User: How does a nanobody grip a site where greasy side chains, spread over strands and loops, sit beside an aspartate and an arginine? The target is a PAAR domain-containing protein from an unclassified Lysobacter, possibly just one domain of it.

Target sequence: MPKRYIIVVGDTTTAGGQTIEGLPDVRVACTDGGLRAVTCPGHAVTCGQCGRTTVLEGAIYFGNLRVAYDGAALACGHRLVSRKQRLVSVEVAEENTASDTTGPS

Starting nanobody: EVQLVESGGGLVQAGGSLGLSCSASGLDFILNSMGWYRQAPGKQREFVARIYIFGSTEYADTVKGRFTISRDNAKNTVYLQMNSLKPEDTAVYYCSSIDFRGNEYWGQGTLVTVSS

Predicted starting complex, target first:
């Protein structure tokens, strides 16, 4: 299963801009030496082309905690890009992603 | 009900080492950031160390290089290894937890006394 770096505040999008919200009590050490909050679905992002938008996609880390990852979709249609940290990844199962979108009835 | 129970406190000579433990129950431990604070007599409680959900750590400047925080998610336990202890490390040490939604919980504390 592919692993993707998780997203923190100050990461960017495929259209520029940056993530602006995260869980203040869930932080990850970043390559610049700082600690940054982890970004999750529903958190705010300033997209460089679309303005304010929100994170749409996430992957389950454990239990009910979903986290945004490199390549996760925004509500505006652009995607998140990990820049700030290289320590923490999450598994993004292609079958899990497909199952979420099929909506069987 | 959330319970945090510290243990391992005691009397130790300056330059010595001591390990503290905190057992947690009534919470989803893997989804909590865990920490240690301390309070010396007549002083305000101060931050010592924190370990986040994904394992990143944070230390007060006064303990960096001497103290190490760690966690064992299988045992629902957080640890504080204290080396090169000084008399100014004498305090009651409190375990804390905070979940990813911001709810905070505290233990009752364990006394550490460092004699010269």
């Amino acid at each position: 299963m592919p692993k993707r770096y998780i997203i923190v505040v100050g990461d960017t999008t495929t259209a520029g801009g940056q993530t602006i919200e995260g869980l203040p009590d869930v932080r990850v050490a970043c390559t610049d030496g700082g600690l940054r909050a982890v970004t999750c679905p529903g958190h705010a992002v300033t997209c460089g082309q679309c303005g304010r938008t929100t994170v749409l996609e996430g992957a389950i880390y454990f239990g009910n905690l979903r986290v945004a990852y490199d390549g996760a979709a925004l509500a505006c249609g652009h995607r998140l890009v990990s820049r700030k940290q290289r320590l923490v990844s999450v598994e993004v199962a292609e079958e899990n992603t497909a199952s979420d979108t099929t909506g069987p009835s | 009900e959330v319970q945090l129970v510290e243990s391992g406190g005691g009397l130790v000579q300056a330059g010595g080492s001591l390990g503290l433990s905190c057992s947690a129950s009534g919470l989803d431990f893997i989804l909590n950031s865990m920490g240690w604070y301390r309070q010396a007599p007549g002083k305000q409680r101060e931050f010592v160390a924190r370990i986040y959900i994904f394992g990143s750590t944070e230390y007060a400047d006064t303990v960096k290089g001497r103290f190490t925080i760690s966690r064992d998610n299988a045992k629902n336990t957080v640890y504080l290894q204290m080396n090169s202890l000084k008399p100014e490390d004498t305090a009651v040490y409190y375990c804390s937890s905070i979940d990813f939604r911001g709810n905070e919980y505290w233990g009752q504390g364990t006394l550490v006394t460092v004699s010269s």

Expert: It has to cover the nonpolar surface without stranding those charges away from water. The structures and binding effects here all come from computation, not measurement. Numbering runs sequentially along each chain, without an antibody scheme.

The starting binder's CDR1 meets target Phe62, Leu65 and Asp25. CDR2 lies along the target's stretch from Asp25 to Ala29 and nearby hydrophobic residues, while CDR3 reaches target Leu23, Asp25, Asn64 and Leu65. Each design is compared with the current lead, initially this sequence.

User: Will the target be bound less tightly after Ile98Tyr and Phe100Trp?

Expert: Yes, far less tightly, the prediction says. In CDR3, Ile98 rests against target Asp25, and Phe100 against target Leu23, Asn64 and Leu65. With both enlarged, the binder has no reliable placement. Crowding is plausible, though either substitution could be responsible.

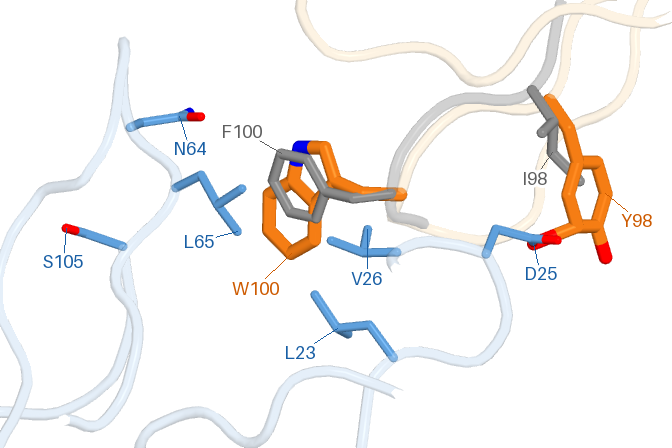
Ile98Tyr and Phe100Trp near target Leu23, Asp25, Asn64 and Leu65, with old side chains gray, new ones orange and target residues blue. Here and below, any dashes link polar atoms that lie close in one sampled model; only those that persist from model to model count as bonds in the text.

User: Rate Ile30Leu with Ile98Glu as positive, negative or null for affinity.

Expert: Strongly negative, by prediction. Ile30 in CDR1 normally touches target Phe62, but this design's binding geometry is uncertain. Glu98 would bring a negative charge beside target Asp25, so repulsion is a reasonable suspect, without clearing Leu30.

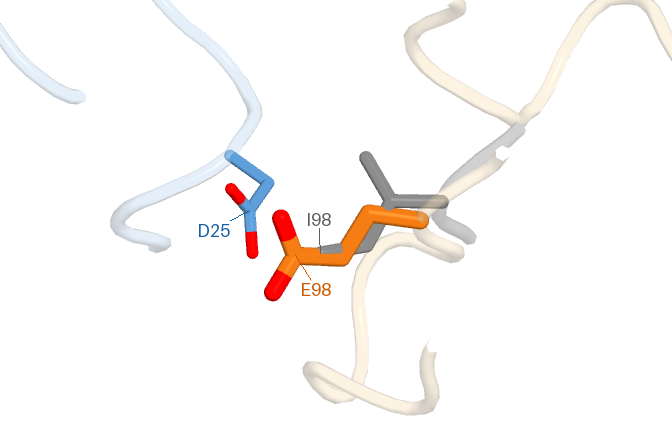
Ile98Glu beside target Asp25.

User: I'm curious whether Ser56Ala leaves the target bound more firmly than the current lead does.

Expert: Yes, more firmly in the model, and it becomes the current lead. Ser56 in CDR2 touches target Val28 and hydrogen-bonds to the backbone of target Ala29. Alanine gives up both and simply rests against Ala29. These contacts don't explain the gain, though a methyl group may be cheaper to bury than a hydroxyl.

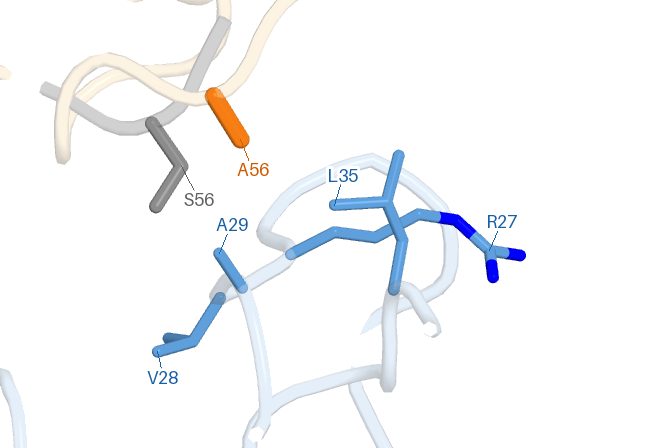
Ser56Ala with target Arg27, Val28, Ala29 and Leu35.

User: Does Ile98Leu improve the binder's affinity?

Expert: No, predicted affinity drops. Both isomers contact target Asp25, so the contacts offer no explanation. Isoleucine branches at its beta carbon, nearer the backbone, and that shape may better support the base of CDR3.

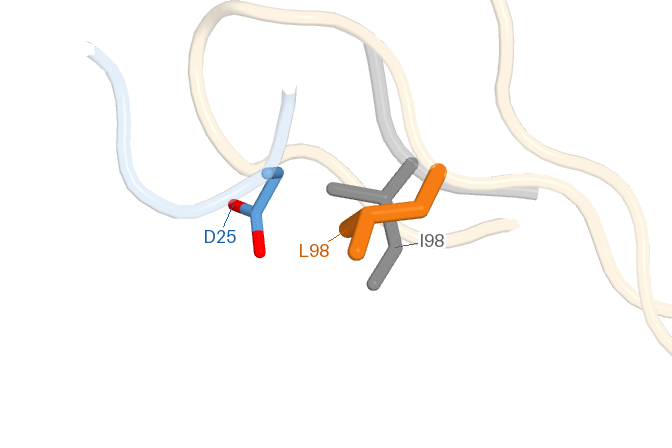
Ile98Leu next to target Asp25.

User: Will binding be looser after Phe54Leu?

Expert: Yes, it is predicted to be much looser. Phe54 in CDR2 nestles among target Ile6, Val26, Val28, Tyr61 and Val88, and with leucine no dependable complex emerges. Leucine is also hydrophobic, so this cluster probably needs the reach and flat face of the ring.

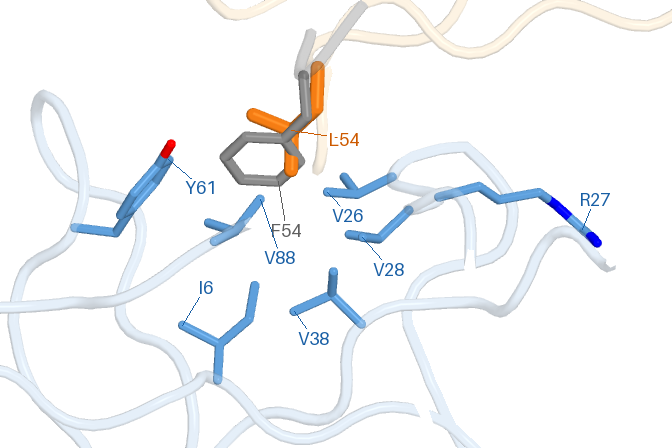
Phe54Leu among target Ile6, Val26, Val28, Tyr61 and Val88.

User: How would you rate Leu31Phe with Asp99Asn?

Expert: Most likely very negative for affinity. Leu31 in CDR1 spans target Phe62 and Leu65, whereas phenylalanine keeps only Phe62. Position 99 in CDR3 just grazes target Asp25 either way. The lost Leu65 contact is the visible suspect, but the substitutions aren't separated.

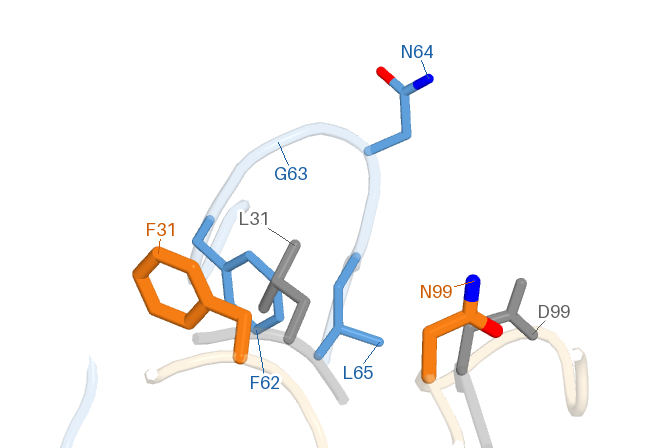
Leu31Phe and Asp99Asn, with target Phe62, Gly63, Asn64 and Leu65.

User: Do Tyr52Gln and Phe54Met give a firmer hold than the current lead?

Expert: No, the computed hold is far weaker, with no trustworthy arrangement of the chains. Tyr52 in CDR2 lies against target Asp25 and Arg27, and Phe54 fills the hydrophobic cluster. Flexible side chains probably replace those rigid surfaces poorly.

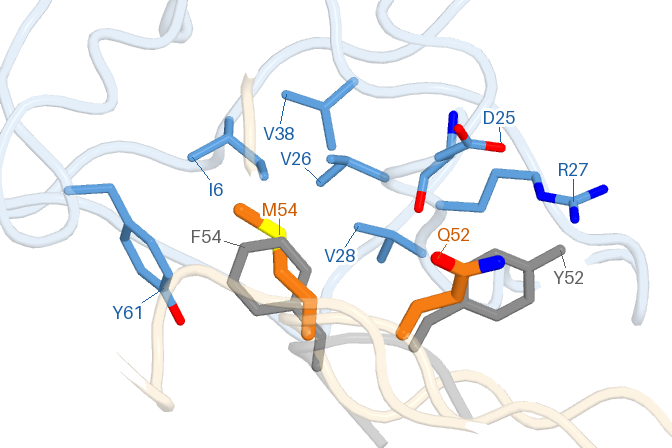
Tyr52Gln and Phe54Met near target Ile6, Asp25, Val26, Arg27, Val28 and Tyr61.

User: Can you tell me whether Phe54Leu with Arg101His improves affinity?

Expert: No, predicted affinity falls sharply, and the binder's position is unresolved. Arg101 in CDR3 only brushes target Asn64. Since Phe54Leu alone does similar damage, this says little about histidine beyond its offering no rescue.

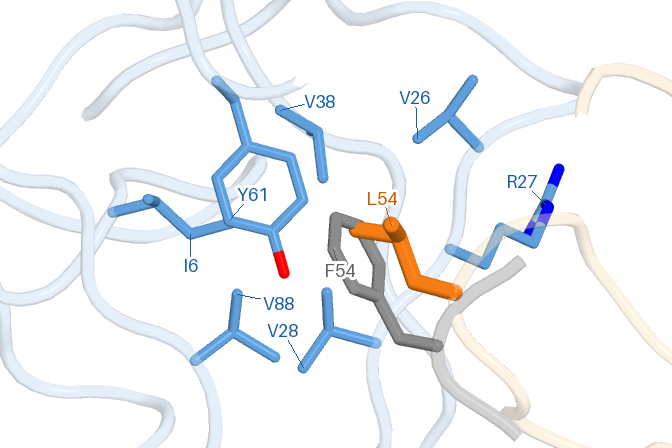
Phe54Leu facing target Ile6, Val26, Val28, Tyr61 and Val88.

User: Will the target be held less tightly after Asp28Glu and Ile98Thr?

Expert: No, more tightly by prediction, and both enter the current lead. The binder's Asp28, in CDR1, skims target Phe62, while Glu28 makes no lasting contact. Thr98 still meets target Asp25, although binder Ser33 loses its hydrogen bond to that residue's backbone. Threonine keeps beta branching and is more polar, which may suit a carboxylate neighbor, but neither substitution can take sole credit.

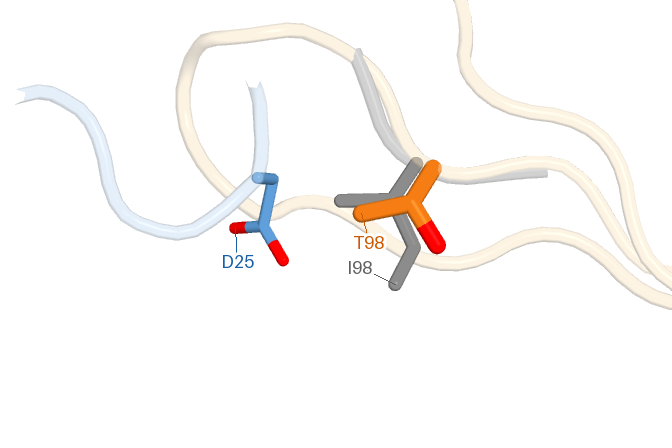
Ile98Thr alongside target Asp25.

User: Is Leu31Phe with Gly102Asn positive, negative or null?

Expert: Heavily negative, most likely, and the model cannot settle on a binding mode. Leu31's fit against target Phe62 and Leu65 is disturbed again. Gly102 in CDR3 hardly reaches target Asp25, but replacing a glycine could also strain the loop.

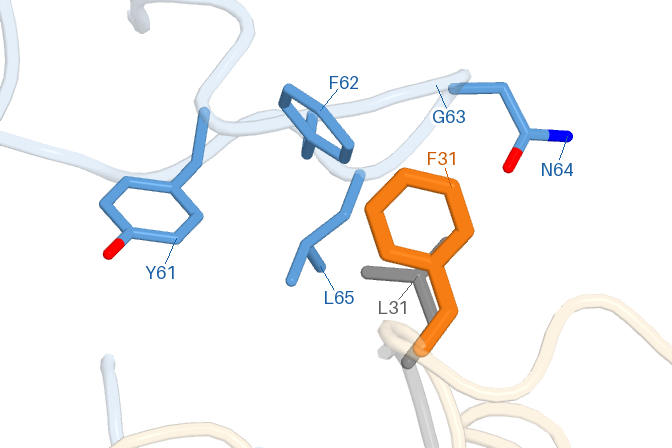
Leu31Phe by target Tyr61, Phe62 and Leu65.

User: I wonder whether Leu31Ala and Phe100Leu leave the target more firmly bound.

Expert: No, far less firmly, as modelled. Ala31 falls short of target Phe62 and Leu65, and Leu100 keeps Leu65 but loses target Leu23 and Asn64. Binder Ser33 regains its hydrogen bond and Phe54 picks up target Val38, apparently too little to repay the lost nonpolar coverage.

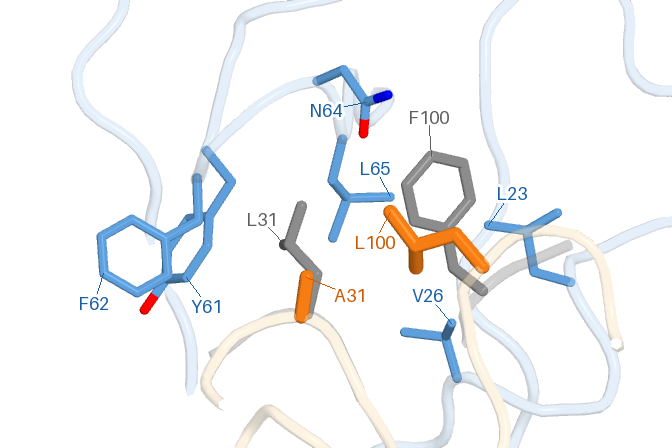
Leu31Ala and Phe100Leu with target Leu23, Phe62, Asn64 and Leu65.

User: Does Glu28Ser raise affinity?

Expert: No, predicted affinity is about steady, so the current lead keeps Glu28. Serine lightly touches target Phe62, where glutamate has no persistent contact. This position seems peripheral, and its charge dispensable.

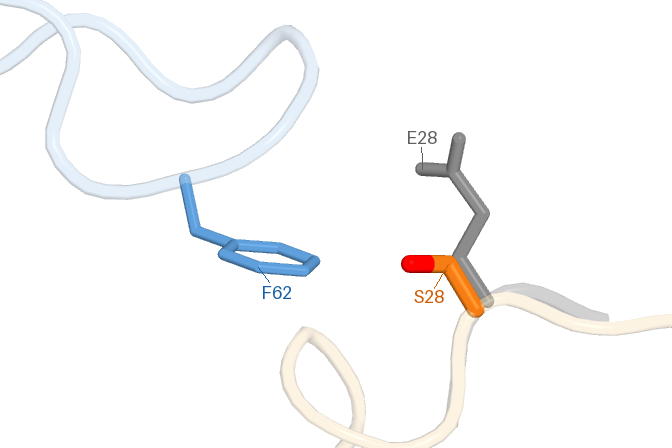
Glu28Ser near target Phe62.

User: Will Leu31Tyr and Tyr52His weaken binding?

Expert: Yes, a large weakening is predicted, with no credible docking. Tyrosine puts a bulky, polar-tipped ring where Leu31 meets target Phe62 and Leu65. Histidine shrinks the ring that now spans target Asp25, Arg27 and Leu35. Either could spoil the fit.

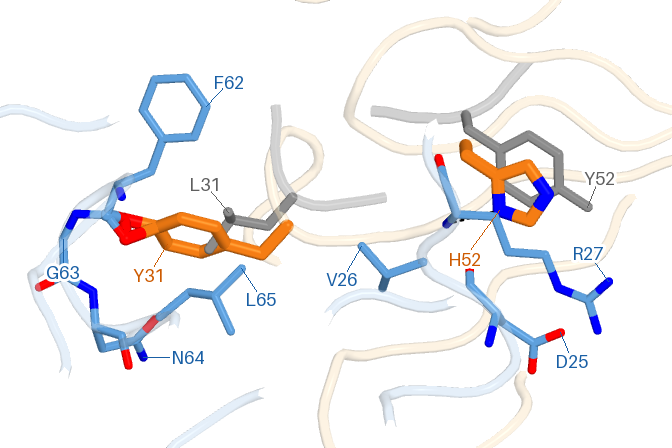
Leu31Tyr and Tyr52His near target Asp25, Arg27, Phe62 and Leu65.

User: Rate Leu31His with Arg101Val for affinity.

Expert: Very negative, most likely. His31 keeps target Phe62 but loses Leu65, and Val101 drops the faint contact with target Asn64. Target Phe62 also trades binder Ile30 for Ile53, and binder Ser33 recovers its hydrogen bond. That suggests CDR1 shifts, perhaps because a polar ring substitutes poorly for leucine.

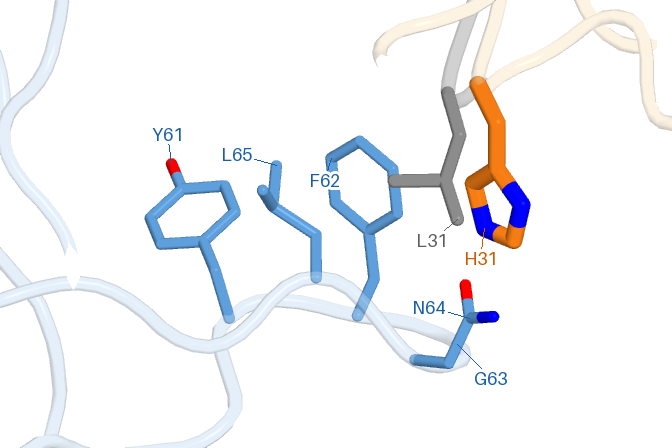
Leu31His beside target Tyr61, Phe62 and Leu65.

User: Is the target bound more firmly with Tyr52Phe and Ile53Arg?

Expert: No, much less firmly by prediction, and the placement is unreliable. Position 52 loses its hydroxyl while facing target Asp25, Arg27 and Leu35. Ile53 in CDR2 leans on target Val26, so arginine would bring charge onto a nonpolar spot near target Arg27. That looks costly, but it isn't tested alone.

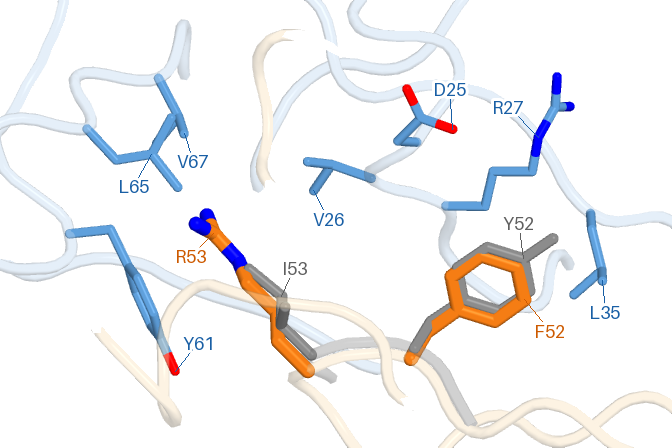
Tyr52Phe and Ile53Arg laid onto the earlier design's pose, with target Asp25, Val26, Arg27 and Leu35.

User: Does affinity improve with Phe54Tyr?

Expert: No, computed affinity drops steeply, and no convincing complex forms. The only addition is a hydroxyl, which probably lacks room or a hydrogen-bond partner among target Ile6, Val26, Val28, Tyr61 and Val88. Together with leucine's result, this suggests that both shape and nonpolarity matter.

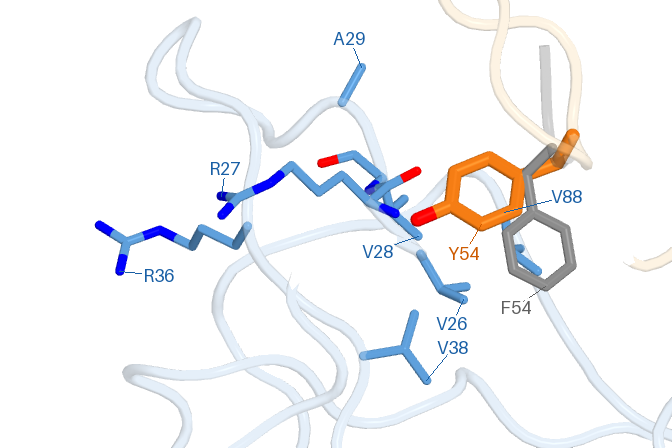
Phe54Tyr laid onto the earlier design's pose, with target Val26, Val28, Val38 and Val88.

User: Will the target be bound less tightly after Tyr52Leu?

Expert: Yes, less tightly, the model indicates. Leucine keeps target Arg27 and Leu35 but loses Asp25, and binder Phe100 slips off target Leu23. Arg27 gains a salt bridge with binder Glu58, yet also comes close to the like charge of binder Arg50. Tyrosine's longer reach probably helps keep this region aligned.

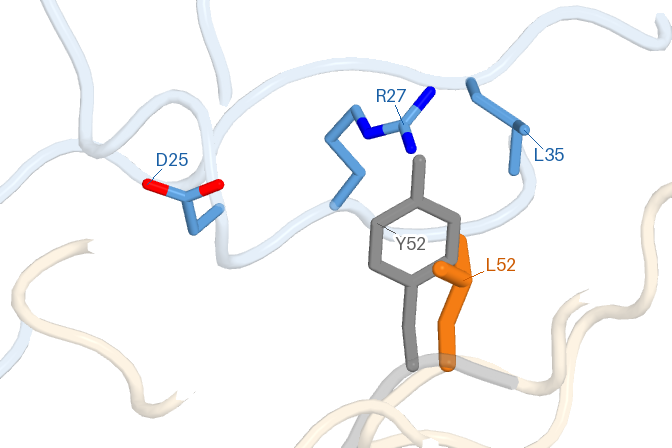
Tyr52Leu with target Asp25, Arg27 and Leu35.

User: Positive, negative or null for Ile30Val with Ser33Arg?

Expert: Positive for affinity, most likely, and the pair joins the current lead. Val30 preserves the contact with target Phe62. Ser33 in CDR1 scarcely reaches target Asp25 by now, whereas arginine lies against it and forms a salt bridge. That charge pairing is the natural explanation, although valine may contribute.

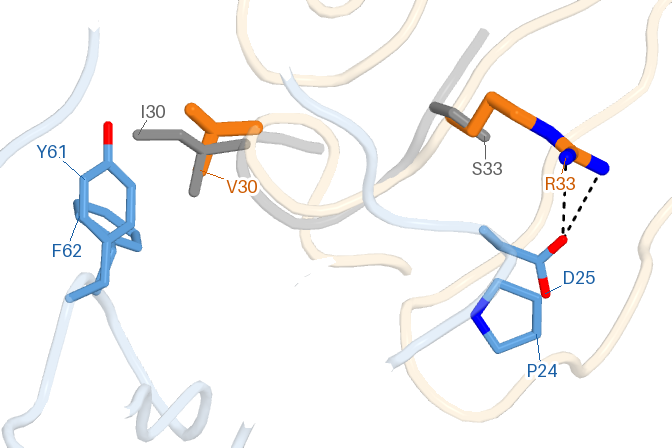
Ile30Val and Ser33Arg with target Pro24, Asp25, Tyr61 and Phe62.

User: I'm curious whether Glu28Ile and Leu31Phe give a firmer grip.

Expert: No, the expected grip is far weaker. In the current lead, Glu28 rests on target Phe62, a contact isoleucine doesn't maintain. Phe31 keeps Phe62 but exchanges target Leu65 for Gly63, and binder Arg33 loses its close packing against target Asp25. Again, a ring at position 31 seems to fit awkwardly, though it comes with another substitution.

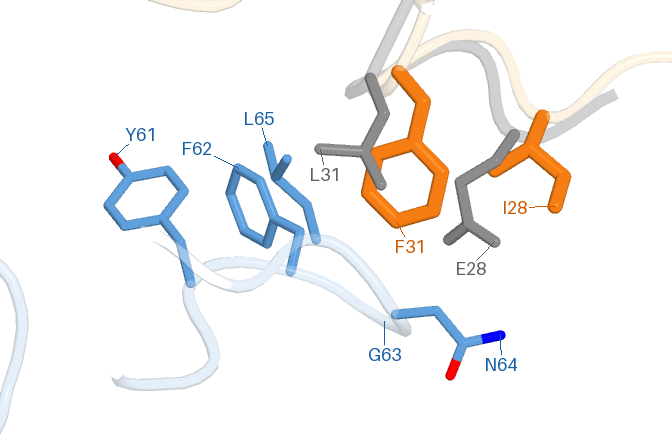
Glu28Ile and Leu31Phe near target Phe62, Gly63 and Leu65.

User: Which design is best overall, and what does this target want?

Expert: The best carries Asp28Glu, Ile30Val, Ser33Arg, Ser56Ala and Ile98Thr. It is predicted to bind far better than the starting nanobody, with a confidently modelled interface.

Its sequence is: EVQLVESGGGLVQAGGSLGLSCSASGLEFVLNRMGWYRQAPGKQREFVARIYIFGATEYADTVKGRFTISRDNAKNTVYLQMNSLKPEDTAVYYCSSTDFRGNEYWGQGTLVTVSS

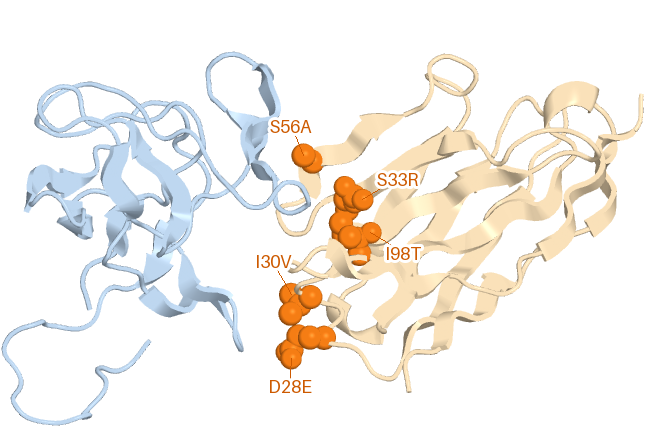
The whole final complex, with the target pale blue, the binder pale orange and side chains that differ from the start as orange spheres.

The predictions favor a closely fitted hydrophobic core. The clearest requirement is binder Phe54, in the cluster of target Ile6, Val26, Val28, Tyr61 and Val88. Tyr52 is preferred to leucine across target Asp25 and Arg27. Leu31 spanning target Phe62 and Leu65, Phe100 covering target Leu23, Asn64 and Leu65, and Ile53 on target Val26 also look worth keeping, though that evidence comes from paired substitutions.

Around that core, they favor Arg33 for a salt bridge and the small, beta-branched Thr98, both beside target Asp25, and Val30 against target Phe62, each supported as part of a pair. Alanine is favored over serine at 56 and ends up against target Leu35, as does binder Glu58. Binder position 28 accepts glutamate or serine.

They argue against shrinking or hydroxylating Phe54 and against leucine at 52 or 98. More tentatively, they disfavor rings or alanine at 31, resizing Phe100, a positive charge at 53, and a bulky or acidic side chain at 98.